A site made of long helices poses a problem of shape and chemistry: a binder has to cover an extended strip of nonpolar side chains while accommodating the polar and charged groups beside them. Here the site belongs to a chemotaxis protein from Methanoregula, possibly one domain of it. Every structure and outcome described is computed, and none rests on a binding measurement.

Target sequence: MTDDKGHFDKGVWVKDPEAPVQKPAENKIEERLTTATKNVISAVDELAKATHALLSTEEGQKHIEKTVKETTDQVQKSFDDILSKARAEMEKAKADIKAEAKKAQLKK

Starting minibinder: SSEEEIRKAAIRSLIRFNRRLVRDFKRAIRRLERLERLVEAKLKREPGSKPAIALLKAIRYAKRMSKKAKKLFEEMVEVLKKALN

The predicted pose of the binder on its target:
């Protein structure tokens, strides 16, 4: 049988939780869109921190330009990924709808 | 039919997913608009502040791109809604 990973808890061997056998076919694009969106939200958090540093101290201002550049690069990369994947998802959805409509018409 | 019910459930799940992303970017846009106003006020008091100028450009860029992303996900929701009907 398969070897399962686990750990001891209170002197008893306990198997680590396993995912159920199979997930339904998962949309990889949805996972990538979720990750890219979280990266954008994180970048907005960094812009908020930079704004508060700008307003609070003169010393904090010295590092803002570097932080802003790095955050802007992160935003750009994340949005390039979002736009590319969202456009691919849109074209696939439109093609699937057109194919389903044609199949329904032929069955009549 | 069972096949049609499975298909419609999958489409509804995708609608929920895309609507969640729309809400995430709506929230991000509102945050960026608040930050924009704060930095603009700083620039009125201190024109020529290089860090404030750089920050404002980054905030405006992130806002513009967030609006583009939101619009794409709104369009996807409309496409998916047509597939239910």
């Amino acid at each position: 049988m398969t070897d399962d990973k686990g750990h001891f808890d209170k002197g008893v061997w306990v198997k680590d939780p396993e995912a159920p056998v199979q997930k339904p076919a998962e949309n990889k694009i949805e996972e990538r869109l979720t990750t890219a969106t979280k990266n954008v939200i994180s970048a907005v958090d960094e812009l908020a921190k930079a704004t508060h540093a700008l307003l609070s101290t003169e010393e904090g201002q010295k590092h803002i330009e570097k932080t802003v550049k790095e955050t802007t690069d992160q935003v750009q990369k994340s949005f390039d990924d979002i736009l590319s994947k969202a456009r691919a998802e849109m074209e696939k959805a439109k093609a699937d709808i057109k194919a389903e409509a044609k199949k329904a018409q032929l069955k009549k | 039919s069972s096949e049609e019910e499975i298909r419609k459930a999958a489409i509804r799940s995708l609608i929920r997913f895309n609507r969640r992303l729309v809400r995430d970017f709506k929230r991000a846009i509102r945050r960026l608009e608040r930050l924009e106003r704060l930095v603009e006020a700083k620039l009125k008091r201190e024109p020529g502040s290089k860090p404030a100028i750089a920050l404002l450009k980054a905030i405006r860029y992130a806002k513009r791109m967030s609006k583009k992303a939101k619009k794409l996900f709104e369009e996807m929701v409309e496409v998916l809604k047509k597939a239910l009907n």

The 85-residue binder lays two helices along the site. Each trial mutates the binder and is compared with the baseline, the best design up to that point.

Trial 1 makes Glu75Val in the second helix, where the glutamate only grazes target Met90. Predicted binding is essentially unchanged, and the starting design remains the baseline. Valine also just brushes Met90, so the more hydrophobic side chain probably finds little to bury. New contacts elsewhere, including a hydrogen bond from binder Tyr61 to target Gln76, bring no evident benefit.

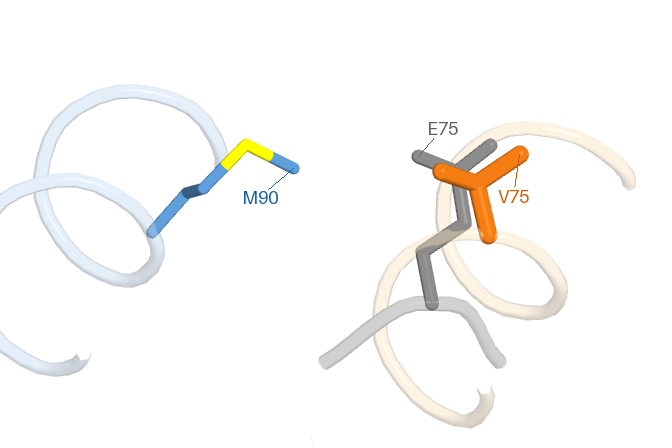
Glu75Val beside target Met90, with the old side chain in gray, the new one in orange and the target in blue. In every panel, a dashed line is a polar contact in that particular model; the text follows the consensus of the predictions, so the two can differ.

Trial 2 tests Arg31Lys + Leu38Met in the first helix. Arg31 rests against target Val44 and forms a salt bridge with target Asp45, while Leu38 covers target Thr51 and Leu55. The variant matches the baseline in silico and is not kept. Both replacements retain those partners, as might be expected when one preserves a positive charge and the other a nonpolar chain of similar size.

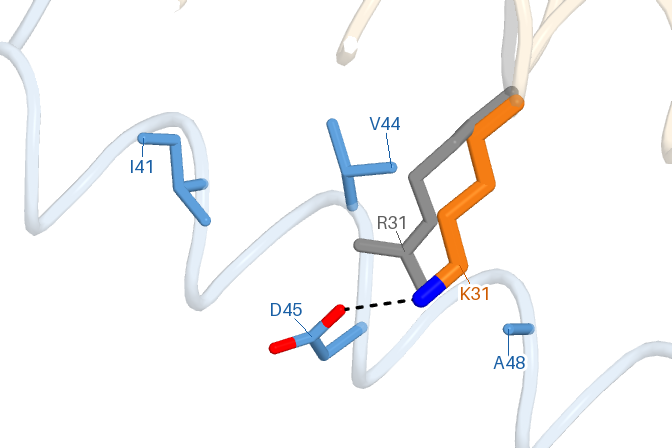
Arg31Lys with target Ile41, Val44, Asp45 and Ala48.

In trial 3, Ala28Met + Val39Lys replaces an alanine that skims target Val44 and a valine seated against target Thr51 and Leu54. By the model, this variant is far less likely to bind. It cannot be placed reliably on the target, so its contacts are unknown. Lysine may bring a charge into a spot suited to nonpolar packing, or methionine may crowd the interface.

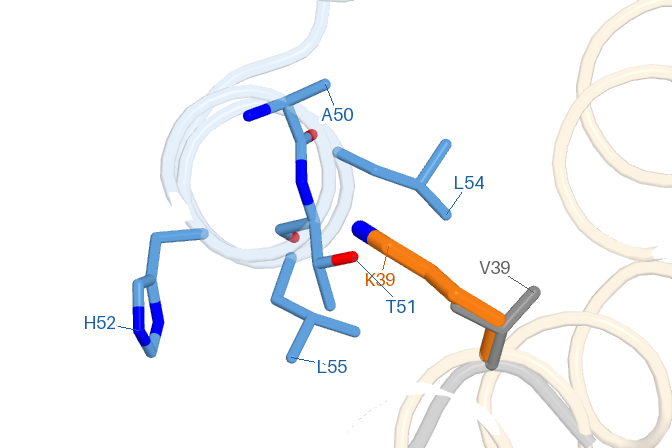
Val39Lys, overlaid on the baseline's pose, with target Ala50, Thr51, His52, Leu54 and Leu55.

Trial 4 combines Leu43Val + Met65Gly. Leu43 has no consistent partner on the target, whereas Met65 lies against target Phe79. The prediction hardly moves, and the baseline stands. Val43 likewise makes no lasting contact, Gly65 scarcely reaches Phe79, and binder Ala69 loses its packing against that ring. The methionine contact therefore seems dispensable in this setting.

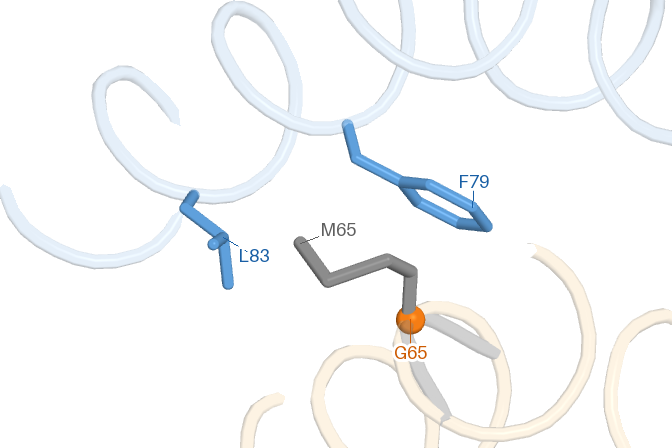
Met65Gly with target Phe79 and Leu83.

Trial 5 introduces Ala52Trp + Met76Lys, where Ala52 touches target Leu54 and Met76 lies along target Glu89 and Met90. The pair is predicted to bind more weakly. Tryptophan reaches target Leu55 as well as Leu54, but binder Leu38 loses target Thr51 and Leu55, and binder Val39 loses that threonine too. The large ring may be displacing the first helix. Lys76 keeps the methionine's partners without forming a salt bridge to Glu89, so its charge could also carry a cost.

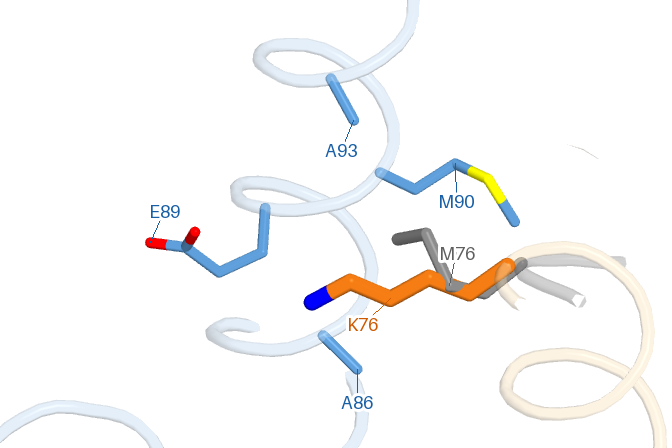
Met76Lys with target Ala86, Glu89, Met90 and Ala93.

Trial 6 is Leu14Met + Glu75Ile. Leu14 leans on target Glu30, and Glu75 sits at the fringe of target Met90. The variant is about as likely to bind as the baseline, by the model, and is set aside. Met14 has no stable target contact, and Ile75 remains marginal to Met90. As with valine, a nonpolar side chain at position 75 offers no apparent advantage.

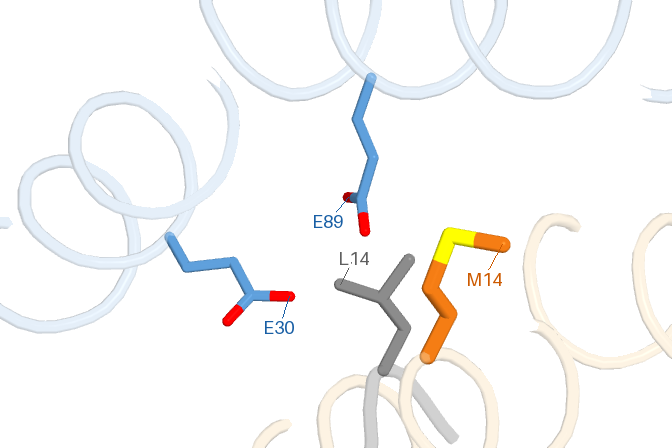
Leu14Met with target Glu30 and Glu89.

Trial 7 installs two aromatic rings through Ala52Phe + Ala69Tyr, replacing alanines that touch target Leu54 and Phe79, respectively. It underperforms in silico by a wide margin. Phe52 meets target Leu54 and Leu55. Tyr69 contacts target Phe79, Ile82 and Leu83, with hydrogen bonds to the backbone of Phe79 and Leu83. However, the binder shifts: its Leu35 loses target Leu47, and its Leu38 and Val39 lose target Thr51. The added bulk probably wins local contacts at the expense of the overall fit.

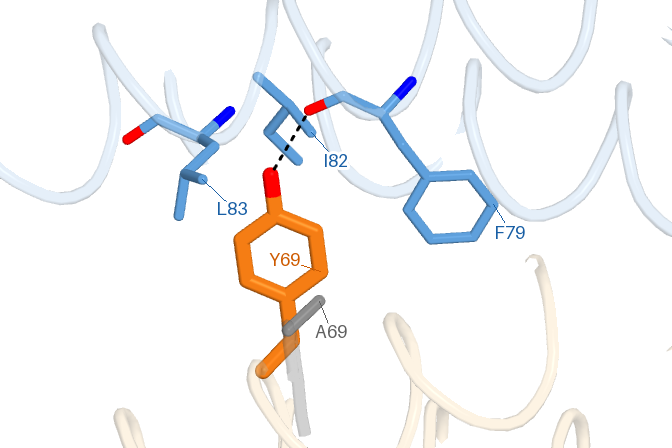
Ala69Tyr with target Phe79, Ile82 and Leu83.

Trial 8 makes Pro51Phe + Ser66Phe. Pro51 nestles against target Leu54 and Ile64, while Ser66 lightly touches target Val40 and Phe79. Predicted binding is much weaker. Phe51 keeps Ile64 but exchanges Leu54 for target Gln61 and Glu65, and Phe66 presses against target Val40, Ile41, Val44 and Phe79. These contacts alone do not explain the decline. Crowding at position 66 is one possibility, and losing proline's backbone constraint near the start of the second helix is another.

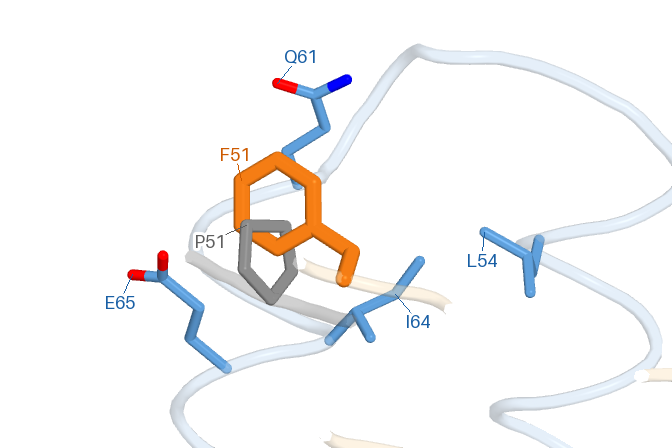
Pro51Phe with target Leu54, Gln61, Ile64 and Glu65.

Trial 9, Met65Gly + Ala83Gly, removes the side chains that meet target Phe79 and Ile97, respectively. It outperforms the starting design in silico and becomes the baseline. Each glycine only grazes the former partner, and binder Ala69 again loses its packing against Phe79. Meanwhile binder Leu72 gains target Arg87, and binder Val79 gains target Ala93. The end of the helix may settle better without the alanine methyl. The neutral result with Gly65 in trial 4 points toward position 83, although neither mutation is tested alone.

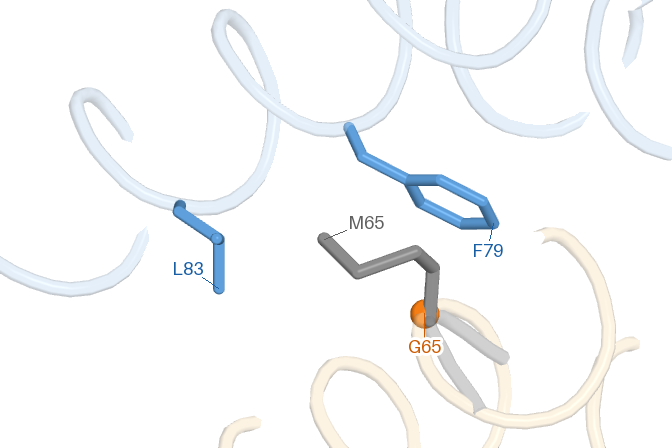
Met65Gly shown against target Phe79 and Leu83.

Trial 10 makes the single mutation Leu14Lys, at a leucine that now only brushes target Glu30. The variant is predicted to bind more tightly, and the lysine is carried forward. Lys14 forms a salt bridge with target Glu26, and binder Met76 adds a contact with target Ala93. A charged side chain plausibly suits this acidic edge better than a poorly buried leucine, though the gain could come from greater polarity as much as from the ion pair.

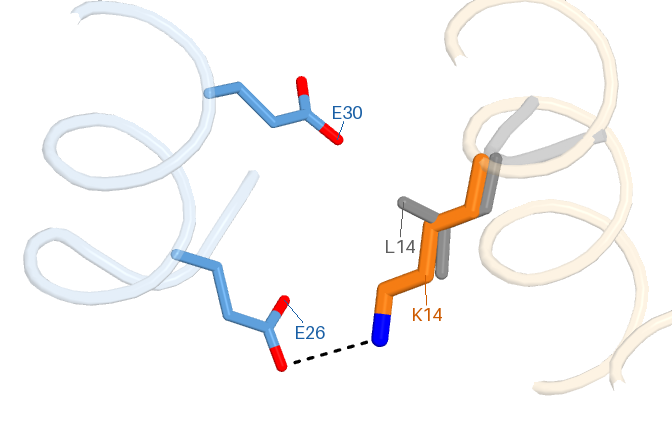
Leu14Lys with target Glu26 and Glu30.

In trial 11, Leu32Val + Gly83Ala shortens a leucine that contacts target Val44 and restores a methyl where glycine skims target Ile97. The model rates it less likely to bind, so both mutations are dropped. Val32 still touches Val44 and Ala83 regains Ile97, but binder Arg7 loses a salt bridge to target Glu100, and binder Met76 loses target Ala93. This fits the idea that glycine helps seat this end of the binder, although the shorter valine may share the blame.

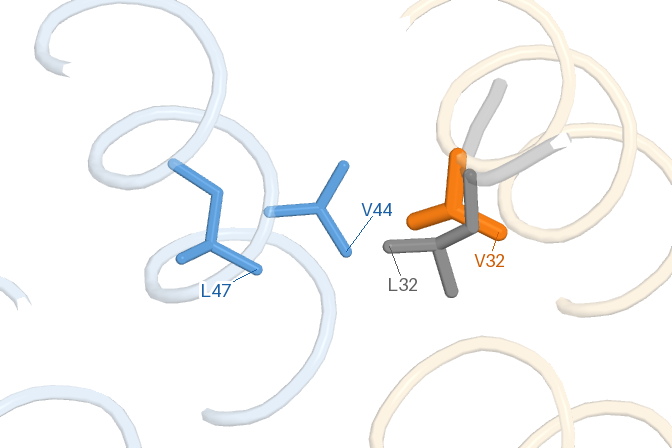
Leu32Val with target Val44 and Leu47.

Trial 12 tests Ala62Val + Gly65Met. Ala62 has only glancing contact with target Leu47 and Phe79, as Gly65 does with Phe79. Tighter binding is predicted, and both mutations enter the baseline. Val62 now packs against both target residues, and Met65 returns to Phe79. Binder Tyr61 moves from target Val75 and Gln76 to Thr72, while binder Phe25 loses target Ile82. Valine probably fills a small hydrophobic gap between the target's helices, but its effect cannot be separated from the methionine's.

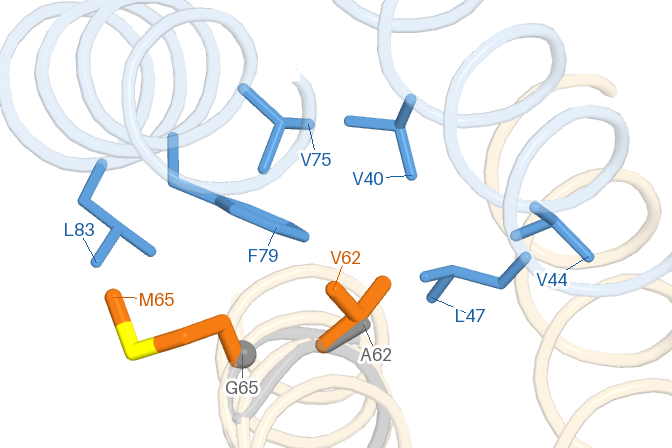
Ala62Val + Gly65Met with target Val40, Val44, Leu47, Val75, Phe79 and Leu83.

Trial 13 introduces Lys14Glu + Asp24Phe, altering the lysine paired with target Glu26 and an aspartate lying against target Thr37 and Ile41. It performs on a par with the baseline in silico and is not adopted. Glu14 puts a negative charge close to Glu26, while Phe24 keeps the aspartate's partners. Either the salt bridge matters little, or better nonpolar packing at position 24 offsets its loss.

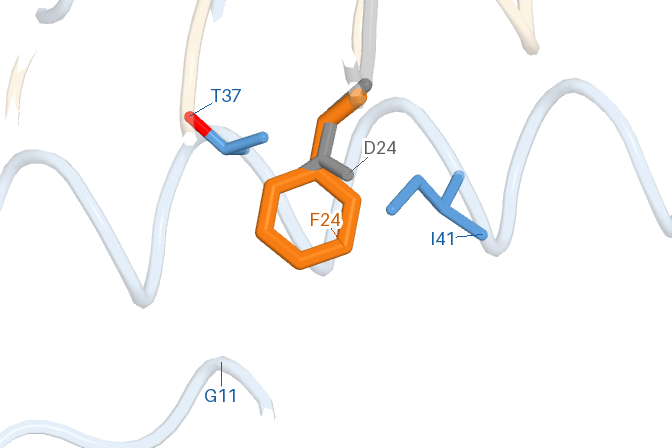
Asp24Phe with target Gly11, Thr37 and Ile41.

Trial 14 is Ala58Leu + Val62Ile. Ala58 is just within reach of target Leu47, Val68 and Thr72, and Val62 spans target Leu47 and Phe79. Predicted binding stays level, leaving the baseline in place. Leu58 engages all three of the alanine's neighbors plus target Thr71, and Ile62 adds target Val75. Other contacts rearrange, with binder Leu55 losing target Leu54. This region appears to tolerate larger aliphatic groups without rewarding them.

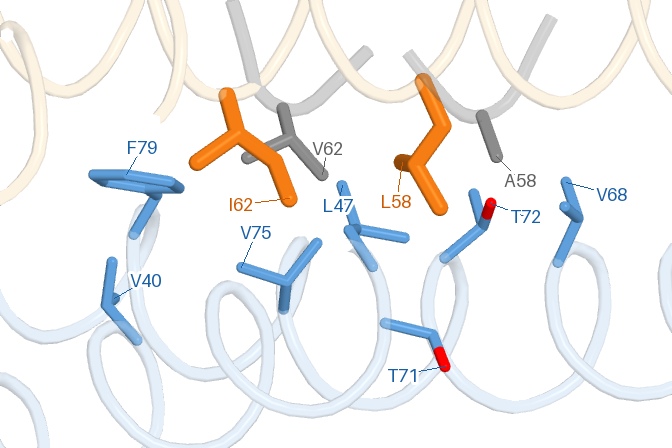
Ala58Leu + Val62Ile with target Val40, Leu47, Val68, Thr71, Thr72, Val75 and Phe79.

Trial 15 makes Phe17Ala + Ala69Gly. Phe17 covers target Glu30 and Leu33, while Ala69 now lightly touches target Ile82 and Leu83. The variant underperforms the baseline in silico. Ala17 holds no regular contact, and Gly69 merely grazes target Phe79. Binder Lys14 also loses its salt bridge, and binder Asp24 loses target Thr37 and Ile41. Losses on both sides of position 17 suggest that the ring anchors this stretch, though glycine could also weaken the second helix.

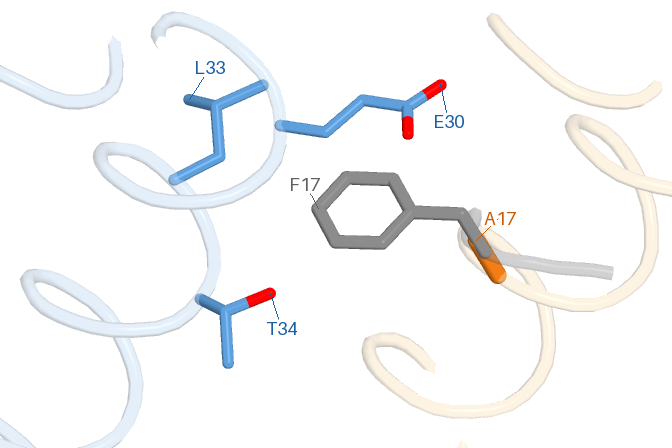
Phe17Ala with target Glu30, Leu33 and Thr34.

In trial 16, Arg7Tyr + Lys14Asn replaces residues that form salt bridges with target Glu100 and Glu26, respectively. The model finds binding about equally likely, and the baseline is retained. Tyr7 still rests against Glu100, and Asn14 only brushes target Glu30. Neither ion pair seems essential. With lysine, glutamate and asparagine all appearing in comparable designs, position 14 may favor polarity more than a particular charge, although the accompanying mutations leave this uncertain.

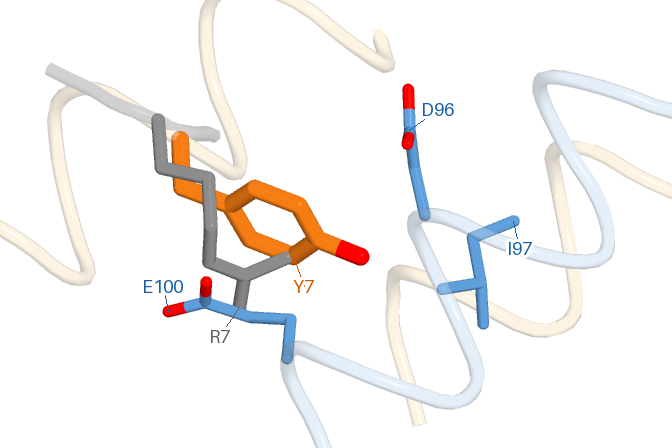
Arg7Tyr with target Asp96, Ile97 and Glu100.

Trial 17, Phe25Tyr, adds a hydroxyl to a ring that sits against target Thr37 and Val40. There is no appreciable change in predicted binding, so phenylalanine stays. Tyrosine preserves both contacts and forms a hydrogen bond with Thr37. That bond may only repay the cost of taking the hydroxyl groups away from water.

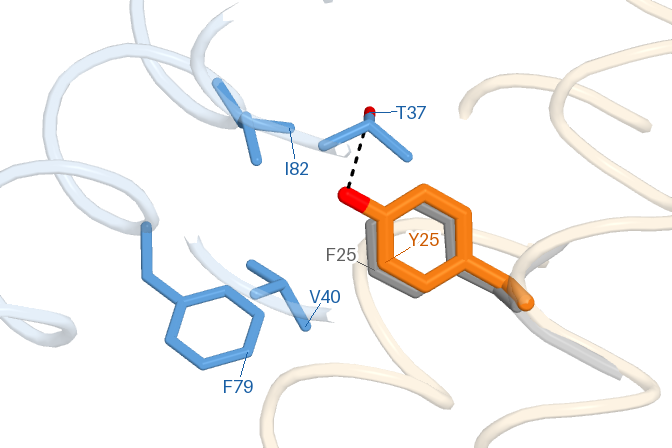
Phe25Tyr with target Thr37, Val40, Phe79 and Ile82.

Trial 18 combines Arg31Ile + Leu72Ile. Arg31 touches target Val44 and pairs with target Asp45, while Leu72 meets target Leu83, Ala86 and Arg87. The variant roughly ties with the baseline in silico and is not kept. Ile31 retains Val44 without the salt bridge, and Ile72 keeps all three partners. Arginine, lysine and isoleucine can all offer hydrocarbon to Val44, which may explain why position 31 accepts each.

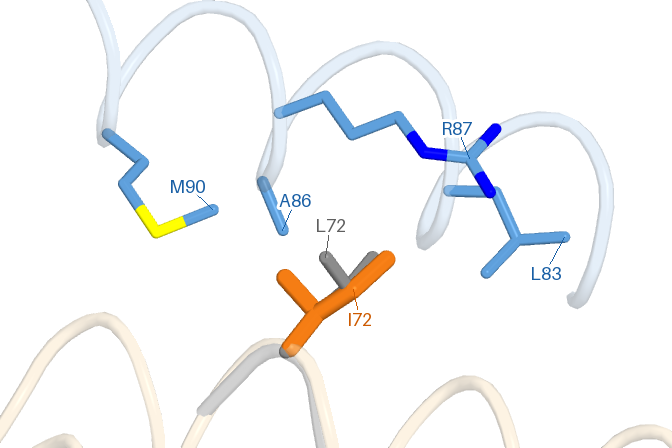
Leu72Ile with target Leu83, Ala86, Arg87 and Met90.

The best design of the series is the one from trial 12. It differs from the start by Leu14Lys + Ala62Val + Ala83Gly, since position 65 has returned to methionine. It is predicted to bind far more tightly than the start, and its interface is modelled with confidence.

Final sequence: SSEEEIRKAAIRSKIRFNRRLVRDFKRAIRRLERLERLVEAKLKREPGSKPAIALLKAIRYVKRMSKKAKKLFEEMVEVLKKGLN

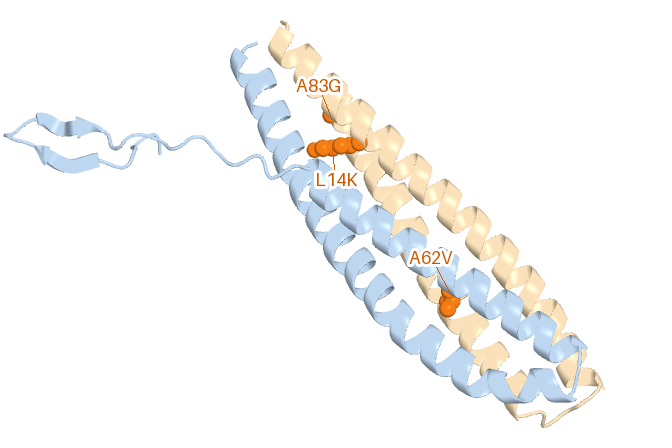
The final complex, with the target in pale blue, the binder in pale orange and side chains that differ from the start as orange spheres.

For this target, the predictions favor a long, closely fitted nonpolar face. On the binder's first helix, Phe17, Leu21, Phe25, Leu32, Leu35, Leu38 and Val39 follow the target from Glu30 to Leu55. On the second, binder Leu55, Ile59, Val62 and Met65 cover the region around target Leu47, Val68 and Phe79, and binder Leu72, Phe73, Met76 and Val79 extend the packing toward target Lys94. Several of these positions are never varied, so their roles rest on modelled contacts alone.

The favored binder has an aromatic ring at 17, valine or isoleucine at 62, a polar residue such as lysine at 14, and glycine at 83. Individual salt bridges appear replaceable. The variants that fare worse suggest avoiding large side chains at 28, 51, 52, 66 and 69, and lysine at 39 or 76, though all this evidence comes from paired mutations. Added bulk is best kept modest, so that both helices stay seated along the length of the site.